Nanobody design against a Streptomyces DUF6233 protein

A phenylalanine on a loop, with a cysteine on one side and a second phenylalanine on the other, marks this site on a DUF6233 domain-containing protein from an unclassified Streptomyces. The binder is a 118-residue nanobody. Structures are models, and every gain or loss in binding comes from computation, with no measurement to confirm it.

Target sequence, possibly one domain of the protein: MSGSEPAMPSRLELLRFLRRYLLNELARVDGWIQQETLRDEGRRGAHLRATRAAERPWWLHHEDGKPVRLHASGCFFISRHDTGGACTRREALEALAQGAEACSGCRPDTDLGVE

Starting nanobody: QVKLEESGGGLVQAGGSLRLSCAASGRIFDIFQIGWFRQTPGKERELVAAIRWRGAGIHYADSVKGRFTISRDNAKSTVYLQMNSLKPEDTAVYYCAARGRGELDNYWGPGTQVTVSS

The two are predicted to dock like this:
């Protein structure tokens, strides 16, 4: 009755092995969660920028305090150093009526339906 | 967080053709305009062609009008530049660029070399 121990792992040893295995798997899942969290944060930031751009989707370039050219927001021809600002549809239409030119590169006139 | 990757560059004889591709990935929902710039050593990048991501609007630099055609496939999130009748003056690094609505800075690809031998 007394004597040799089993050659097999004890229940405690098996439970410790299982614990190590589960911790490794949890670490993998934690890594995946971290990557998805970073993706979600980036997507939220892009969504907020898109919402603000939708409120004023046009850009008016000014010279001598007067609007001279109209762009859609995001046009490659808008420079950080240009004098001007984002504007509403009504302001864009008023500028065109007063003689501002529609940018040929981004075609805001087509989007506004004024051709 | 928009990533752009060009492909299709290489060496070609004058008069030949190449087709560049630009694959966009990441936060592409807000892209307004996408296109191609090129740069030779010691000079600034110049716009070659641009296309609206949605809606109407295509622009070409005067130096490439009639020879280059830009197109897009939104299902593949890809923009193409078909370059025909290539000249040695077209030799440059070609960069894909994109700009989102309301932004003033571009996202850039790493660039692809196009070399046109005489």
């Amino acid at each position: 009755m007394s004597g040799s121990e089993p050659a097999m792992p004890s229940r405690l040893e098996l439970l410790r092995f299982l614990r190590r295995y589960l911790l490794n798997e949890l670490a993998r899942v934690d890594g995946w969660i971290q990557q998805e969290t970073l993706r979600d944060e980036g997507r939220r930031g892009a969504h907020l920028r898109a919402t603000r751009a939708a409120e004023r989707p046009w850009w008016l370039h000014h010279e001598d305090g007067k609007p001279v050219r109209l762009h859609a927001s995001g046009c490659f021809f808008i420079s950080r150093h240009d004098t001007g600002g984002a504007c509403t549809r009504r302001e864009a239409l008023e500028a065109l009526a007063q003689g501002a030119e529609a940018c040929s590169g981004c075609r805001p006139d087509t989007d506004l339906g004024v051709e | 967080q928009v990533k752009l990757e060009e492909s299709g560059g290489g060496l070609v004889q004058a008069g030949g053709s190449l087709r560049l591709s630009c694959a966009a990935s990441g936060r592409i929902f807000d892209i307004f305009q996408i296109g191609w710039f090129r740069q030779t050593p010691g000079k600034e990048r110049e716009l070659v062609a641009a296309i609206r991501w949605r809606g109407a609007g295509i622009h070409y630099a005067d130096s490439v009008k009639g020879r280059f055609t830009i197109s897009r496939d939104n299902a593949k999130s890809t923009v193409y530049l078909q370059m025909n009748s290539l000249k040695p003056e077209d030799t440059a690094v070609y960069y894909c660029a994109a700009r989102g609505r309301g932004e003033l800075d571009n996202y850039w690809g790493p660039g692809t070399q196009v070399t046109v031998s005489s």

Numbering is sequential along each chain, not by an antibody scheme. The central phenylalanine is target F76, and the nanobody also meets a second loop around target C106. All mutations are in the nanobody. Each mutant is made from and compared with the working design, the best so far, which at first is the starting sequence.

The first mutant is G100P, at a CDR3 glycine that only grazes target G74. Predicted affinity is essentially unchanged, and the mutation is not kept. Proline grazes G74 too, and nanobody L47 gains contact with target F76. The loop apparently tolerates a stiffer backbone here.

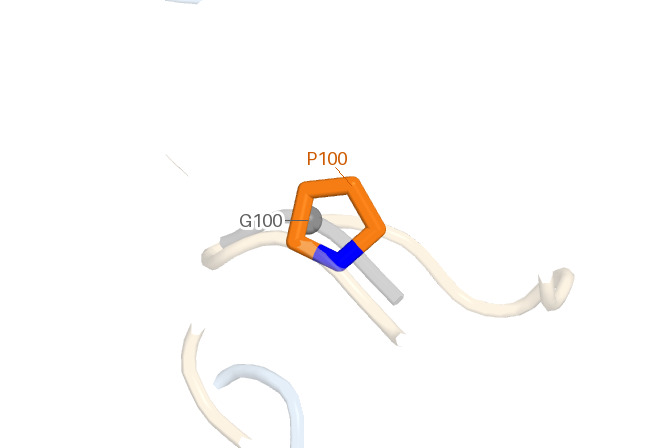
G100P is shown with no target residue close enough to draw; close-ups use gray for the old side chain, orange for the new and blue for the target. Each close-up shows one of several predicted models, with close polar atoms joined by dashes; some don't hold up in repeat predictions, and the text doesn't count them.

R52I and R99Y come together. In CDR2, R52 lies against target C106, hydrogen-bonds to its backbone and forms a salt bridge with target D111. In CDR3, R99 runs along target G74, C75 and F76 and hydrogen-bonds to the backbone of C75 and I78. The mutant scores below the working design and is dropped. It cannot be placed reliably on the target. Neither replacement can reproduce arginine's polar bonds, but their separate effects are unknown.

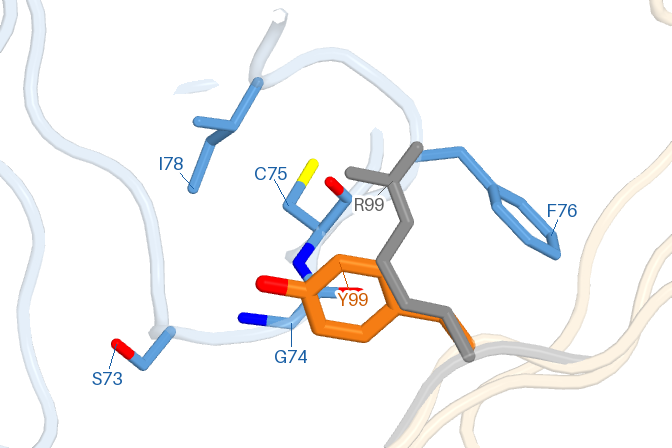
R99Y is overlaid on the earlier design's pose, with target S73, G74, C75, F76 and I78.

L104T changes a CDR3 leucine resting against target I78 and R80. The two designs score about level, so leucine stays. Threonine makes no consistent contact. Nanobody R99 loses its contact with target C75 and its bond to I78, A97 leaves target F76, and Q33 picks up C75. The leucine's packing seems dispensable.

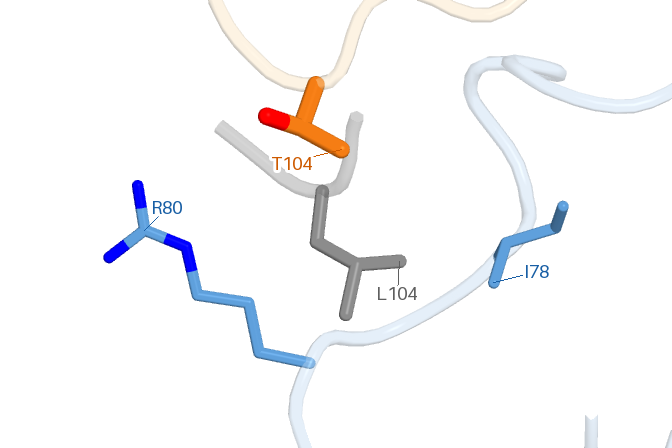
L104T is shown with target I78 and R80.

F32G removes a CDR1 ring that contacts target A72, G74, C75 and C106. Predicted affinity rises, and this mutant becomes the working design. Glycine only brushes target S73 and G74, but neighboring Q33 gains a backbone-to-backbone hydrogen bond with G74 and contacts with both cysteines. The ring probably held CDR1 away from the target loop, and removing it lets the main chains meet.

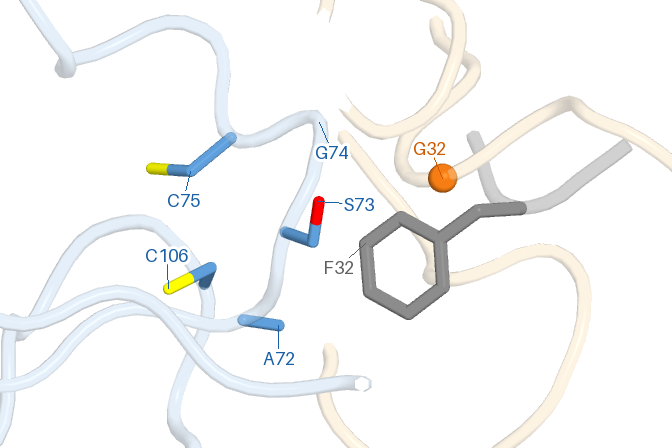
F32G is shown with target A72, S73, G74, C75 and C106.

G35T adds a side chain to a CDR1 glycine at the edge of contact with target F76. The mutant is far inferior by the score and is discarded. No dependable binding pose emerges. A branched side chain may fill space that the F76 ring needs.

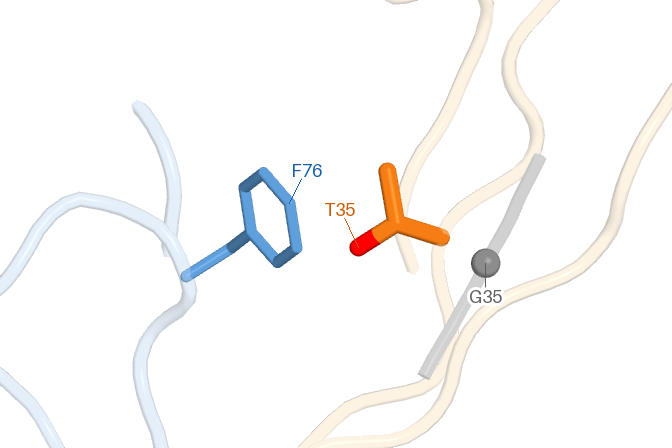
G35T is shown with target F76.

G100T and D105Y alter CDR3, where G100 skims target G74 and D105 forms a salt bridge with target R80. The pair is predicted to weaken binding greatly and is not kept. The model cannot settle on a complex. Exchanging the acid for a bulky neutral ring is a plausible cause, since position 100 has already tolerated proline, but threonine could also contribute.

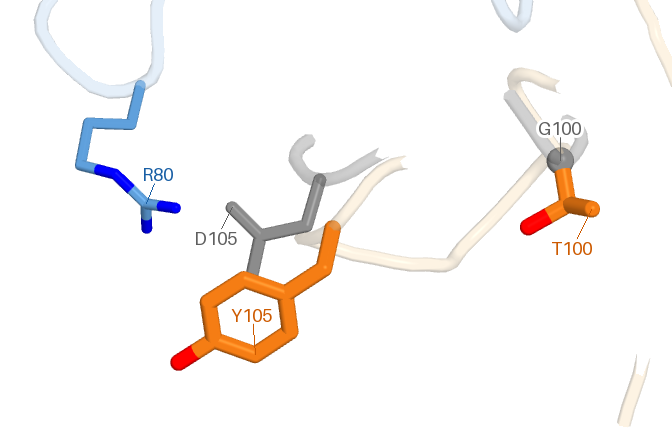
D105Y and G100T are overlaid on the earlier design's pose, with target R80.

Q33E changes a CDR1 glutamine that touches target C75, F76 and C106. It also hydrogen-bonds to the backbone of F76 and G105, and through its own main chain to G74. Predicted affinity falls steeply, so glutamine stays. The mutant has no trustworthy pose. Glutamate is nearly the same shape, but it lacks the amide's hydrogen-bond donor and would probably bury a charge near backbone carbonyls.

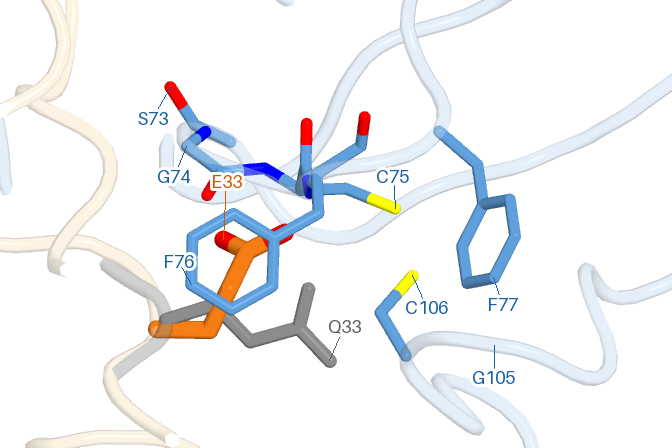
Q33E is overlaid on the earlier design's pose, with target S73, G74, C75, F76, F77, G105 and C106.

A50G and R52M both lie in CDR2. Nanobody A50 touches target F76, while R52 now contacts target W58 and A72 and retains its bonds to C106 and D111. The mutant is superior by the score and takes over as the working design. Glycine hardly reaches F76, methionine lies against C106, and nanobody A56 gains contact with target T110. The salt bridge is gone, as are the Q33 contact with target C106 and the hydrogen bonds from H59 to target S104 and R99 to target F76. Extra room near F76 and a flexible nonpolar chain beside the cysteine may improve the fit, though neither mutation can be credited alone.

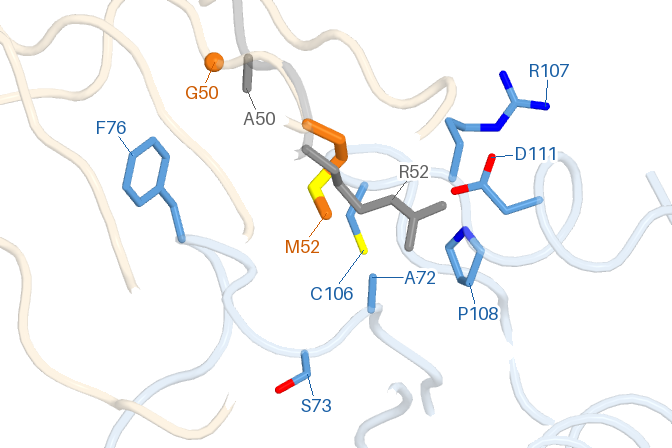
R52M and A50G are shown with target A72, S73, F76, C106, R107, P108 and D111.

G50L puts leucine in place of that new glycine, which has only marginal contact with target F76. It scores below the working design, and glycine remains. Leucine does reach F76, M52 gains target A72, and H59 regains its bond to target S104. However, Q33 loses its backbone bond to target G74, L47 leaves F76, and A56 leaves target T110. The added bulk seems to shift the nanobody out of a better position.

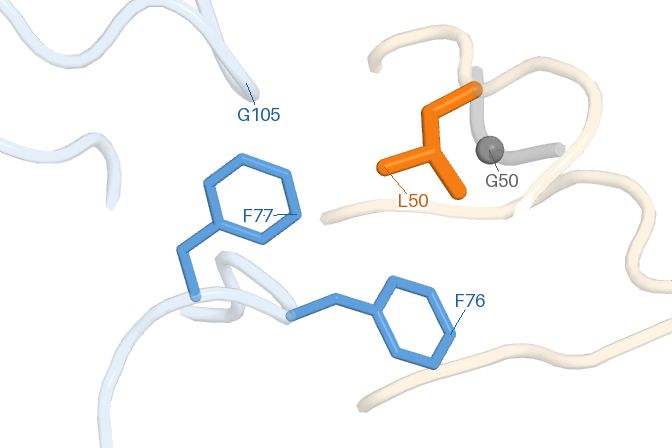
G50L is shown with target F76, F77 and G105.

G100P is tried on the updated working design, where the glycine still skims target G74. The score hardly moves, and the mutation is left out. Proline makes the same faint contact, again suggesting that this position need not be flexible.

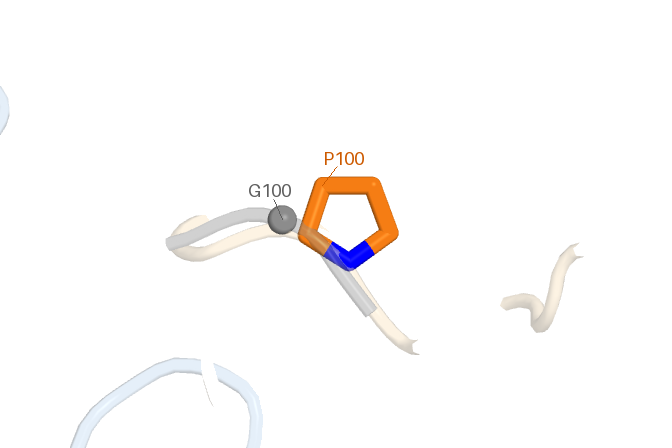
G100P is shown with no target residue near enough to draw.

I28T changes a CDR1 residue with no lasting target contact, and accompanies D105E at the salt bridge to target R80. Predicted affinity holds steady, and neither is adopted. Threonine also stays clear of the target, glutamate preserves the bridge, and nanobody M52 gains target A72. Keeping the charge probably makes the longer acid acceptable.

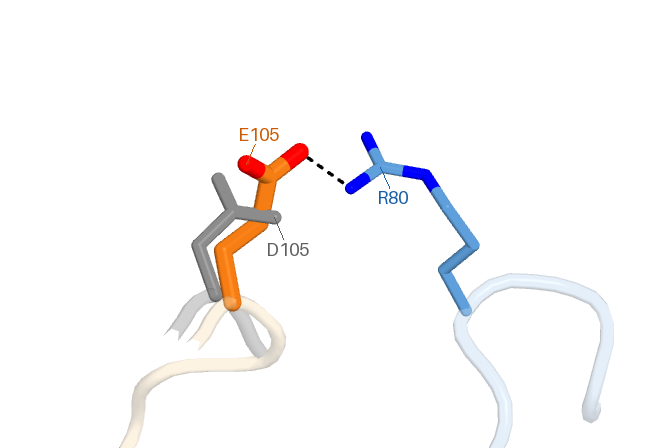
D105E is shown with target R80.

M52F is paired with G100P. The methionine rests on target C106, and the glycine grazes target G74. This mutant scores far below the working design and is rejected. Phenylalanine spreads across target A72, G74, C75 and C106, proline still grazes G74, and Q33 loses its hydrogen bond to target G105. G100P alone was neutral in this design, so the ring is the likely cause. It touches the same residues F32 once did and may similarly obstruct Q33.

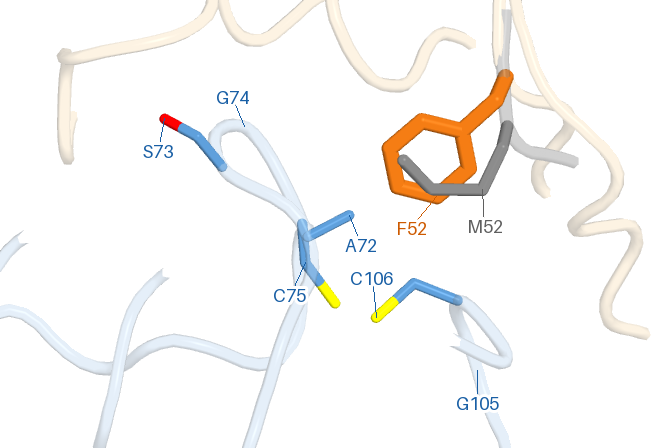
M52F is shown with target A72, S73, G74, C75, G105 and C106.

D105E on its own lengthens the acid paired with target R80. The result is a near tie by the score, so aspartate stays. The salt bridge persists, suggesting that flexible R80 can meet either length.

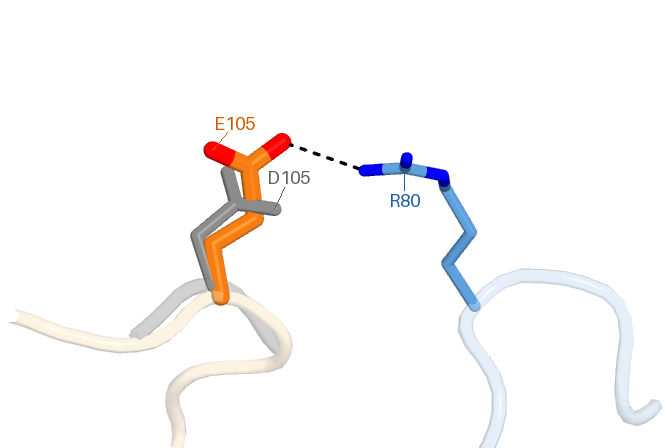
D105E is shown with target R80.

A97W replaces a CDR3 alanine that touches target F76. It is predicted to weaken binding sharply and is set aside. Tryptophan still touches F76, but nanobody N106 no longer does, and R99 loses target C75 while regaining a bond to the F76 backbone. In CDR1, F29 meets target A50, and R27 comes close to the like charge of target R49. The large indole probably crowds the pocket and tilts the nanobody.

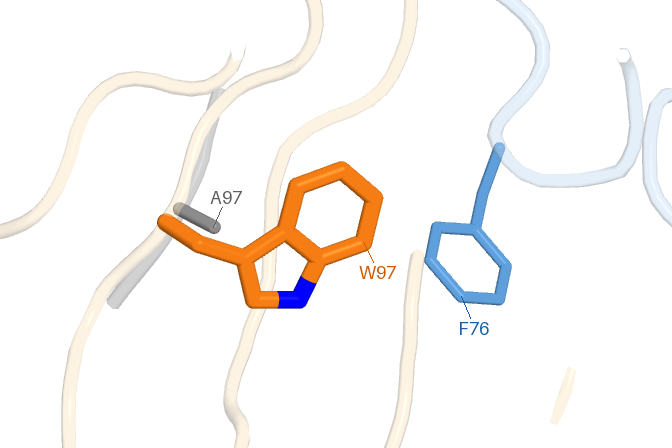
A97W is shown with target F76.

R27K changes a CDR1 arginine that lightly contacts R43 and A46 on a target helix. Predicted affinity neither rises nor falls appreciably, and arginine is retained. Lysine just brushes A46, as might be expected of a conservative swap at the rim.

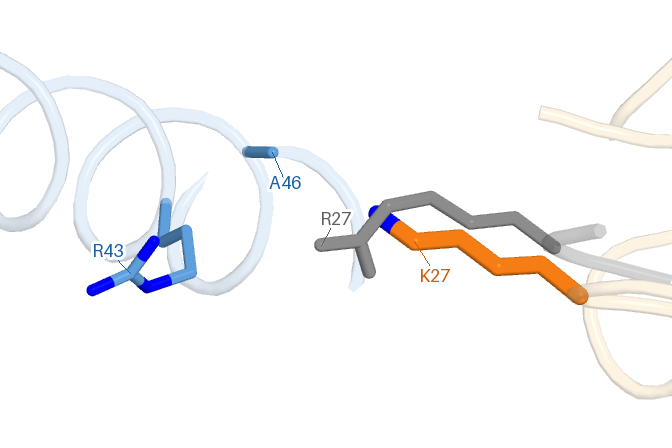
R27K is shown with target R43 and A46.

R27G removes that side chain from beside target R43 and A46, while G100Q adds one near target G74. The mutant scores on a par with the working design and is not adopted. G27 has no consistent contact, and Q100 only skims G74. Both positions appear to contribute little.

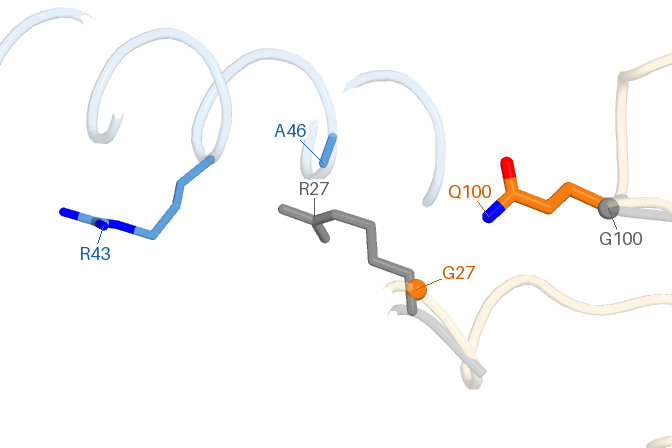
R27G and G100Q are shown with target R43 and A46.

G57R replaces a CDR2 glycine in glancing contact with target G105, C106 and R107. Predicted affinity drops heavily, and glycine stays. Arginine hydrogen-bonds to the C106 backbone, lies against target R107, T110 and D111, and forms a salt bridge with D111. Meanwhile nanobody A56 loses its contact with T110 and its backbone bond to D111. The new bonds apparently cannot repay displacing the CDR2 turn, which may also depend on glycine's flexibility.

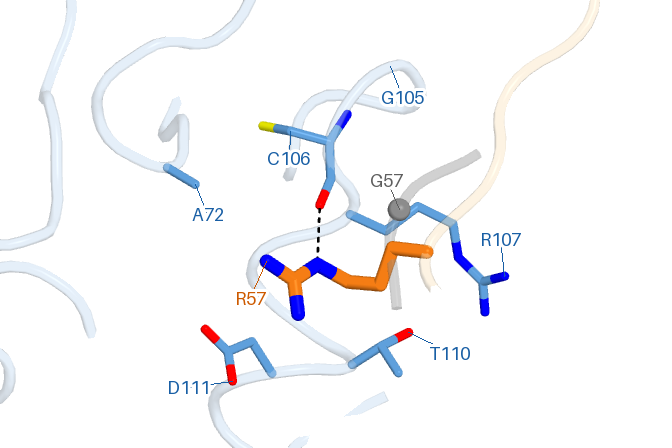
G57R is shown with target A72, G105, C106, R107, T110 and D111.

R101K changes a CDR3 arginine lying against target S73. Binding is predicted to stay much the same, and the working design stands. Lysine makes only light contact with target A53, S73 and G74, so arginine's particular shape seems unimportant here.

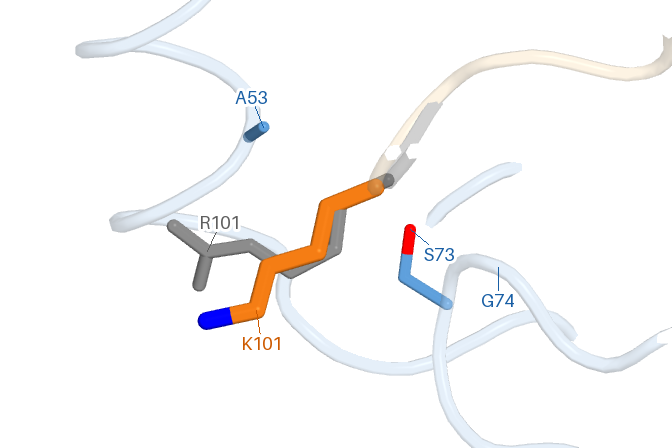
R101K is shown with target A53, S73 and G74.

The best design overall carries F32G, A50G and R52M. It scores far above the starting nanobody, with a predicted interface of moderate confidence.

Final nanobody: QVKLEESGGGLVQAGGSLRLSCAASGRIFDIGQIGWFRQTPGKERELVAGIMWRGAGIHYADSVKGRFTISRDNAKSTVYLQMNSLKPEDTAVYYCAARGRGELDNYWGPGTQVTVSS

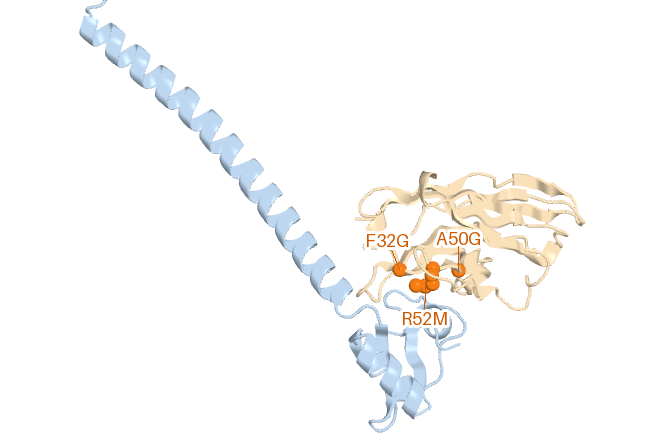
The final complex has the target in pale blue, the binder in pale orange and side chains that differ from the start as orange spheres.

The predictions favor a nanobody that makes room for target F76 and hydrogen-bonds to the backbone around it. Nanobody Q33, F37, L47, A97, R99 and N106 surround the ring, while L47 and H59 cover target F77. Position 33 favors a neutral amide, bonded to the target backbone at F76 and G105, and glycine at 32 appears to let it approach G74. R99 bonds to the backbone of target C75 and I78, though it was never changed alone. Positions 35, 50 and 97 do best small.

On the flanks, the predictions favor flexible methionine at nanobody position 52 against target C106, glycine at 57 so that A56 can reach target T110 and D111, and either acid at 105 opposite target R80. Nanobody positions 27, 28, 100, 101 and 104 tolerate some change with no predicted gain. The things to avoid are aromatic rings at 32 or 52, a negative charge at 33, extra bulk around target F76, and added contacts that cost existing backbone hydrogen bonds.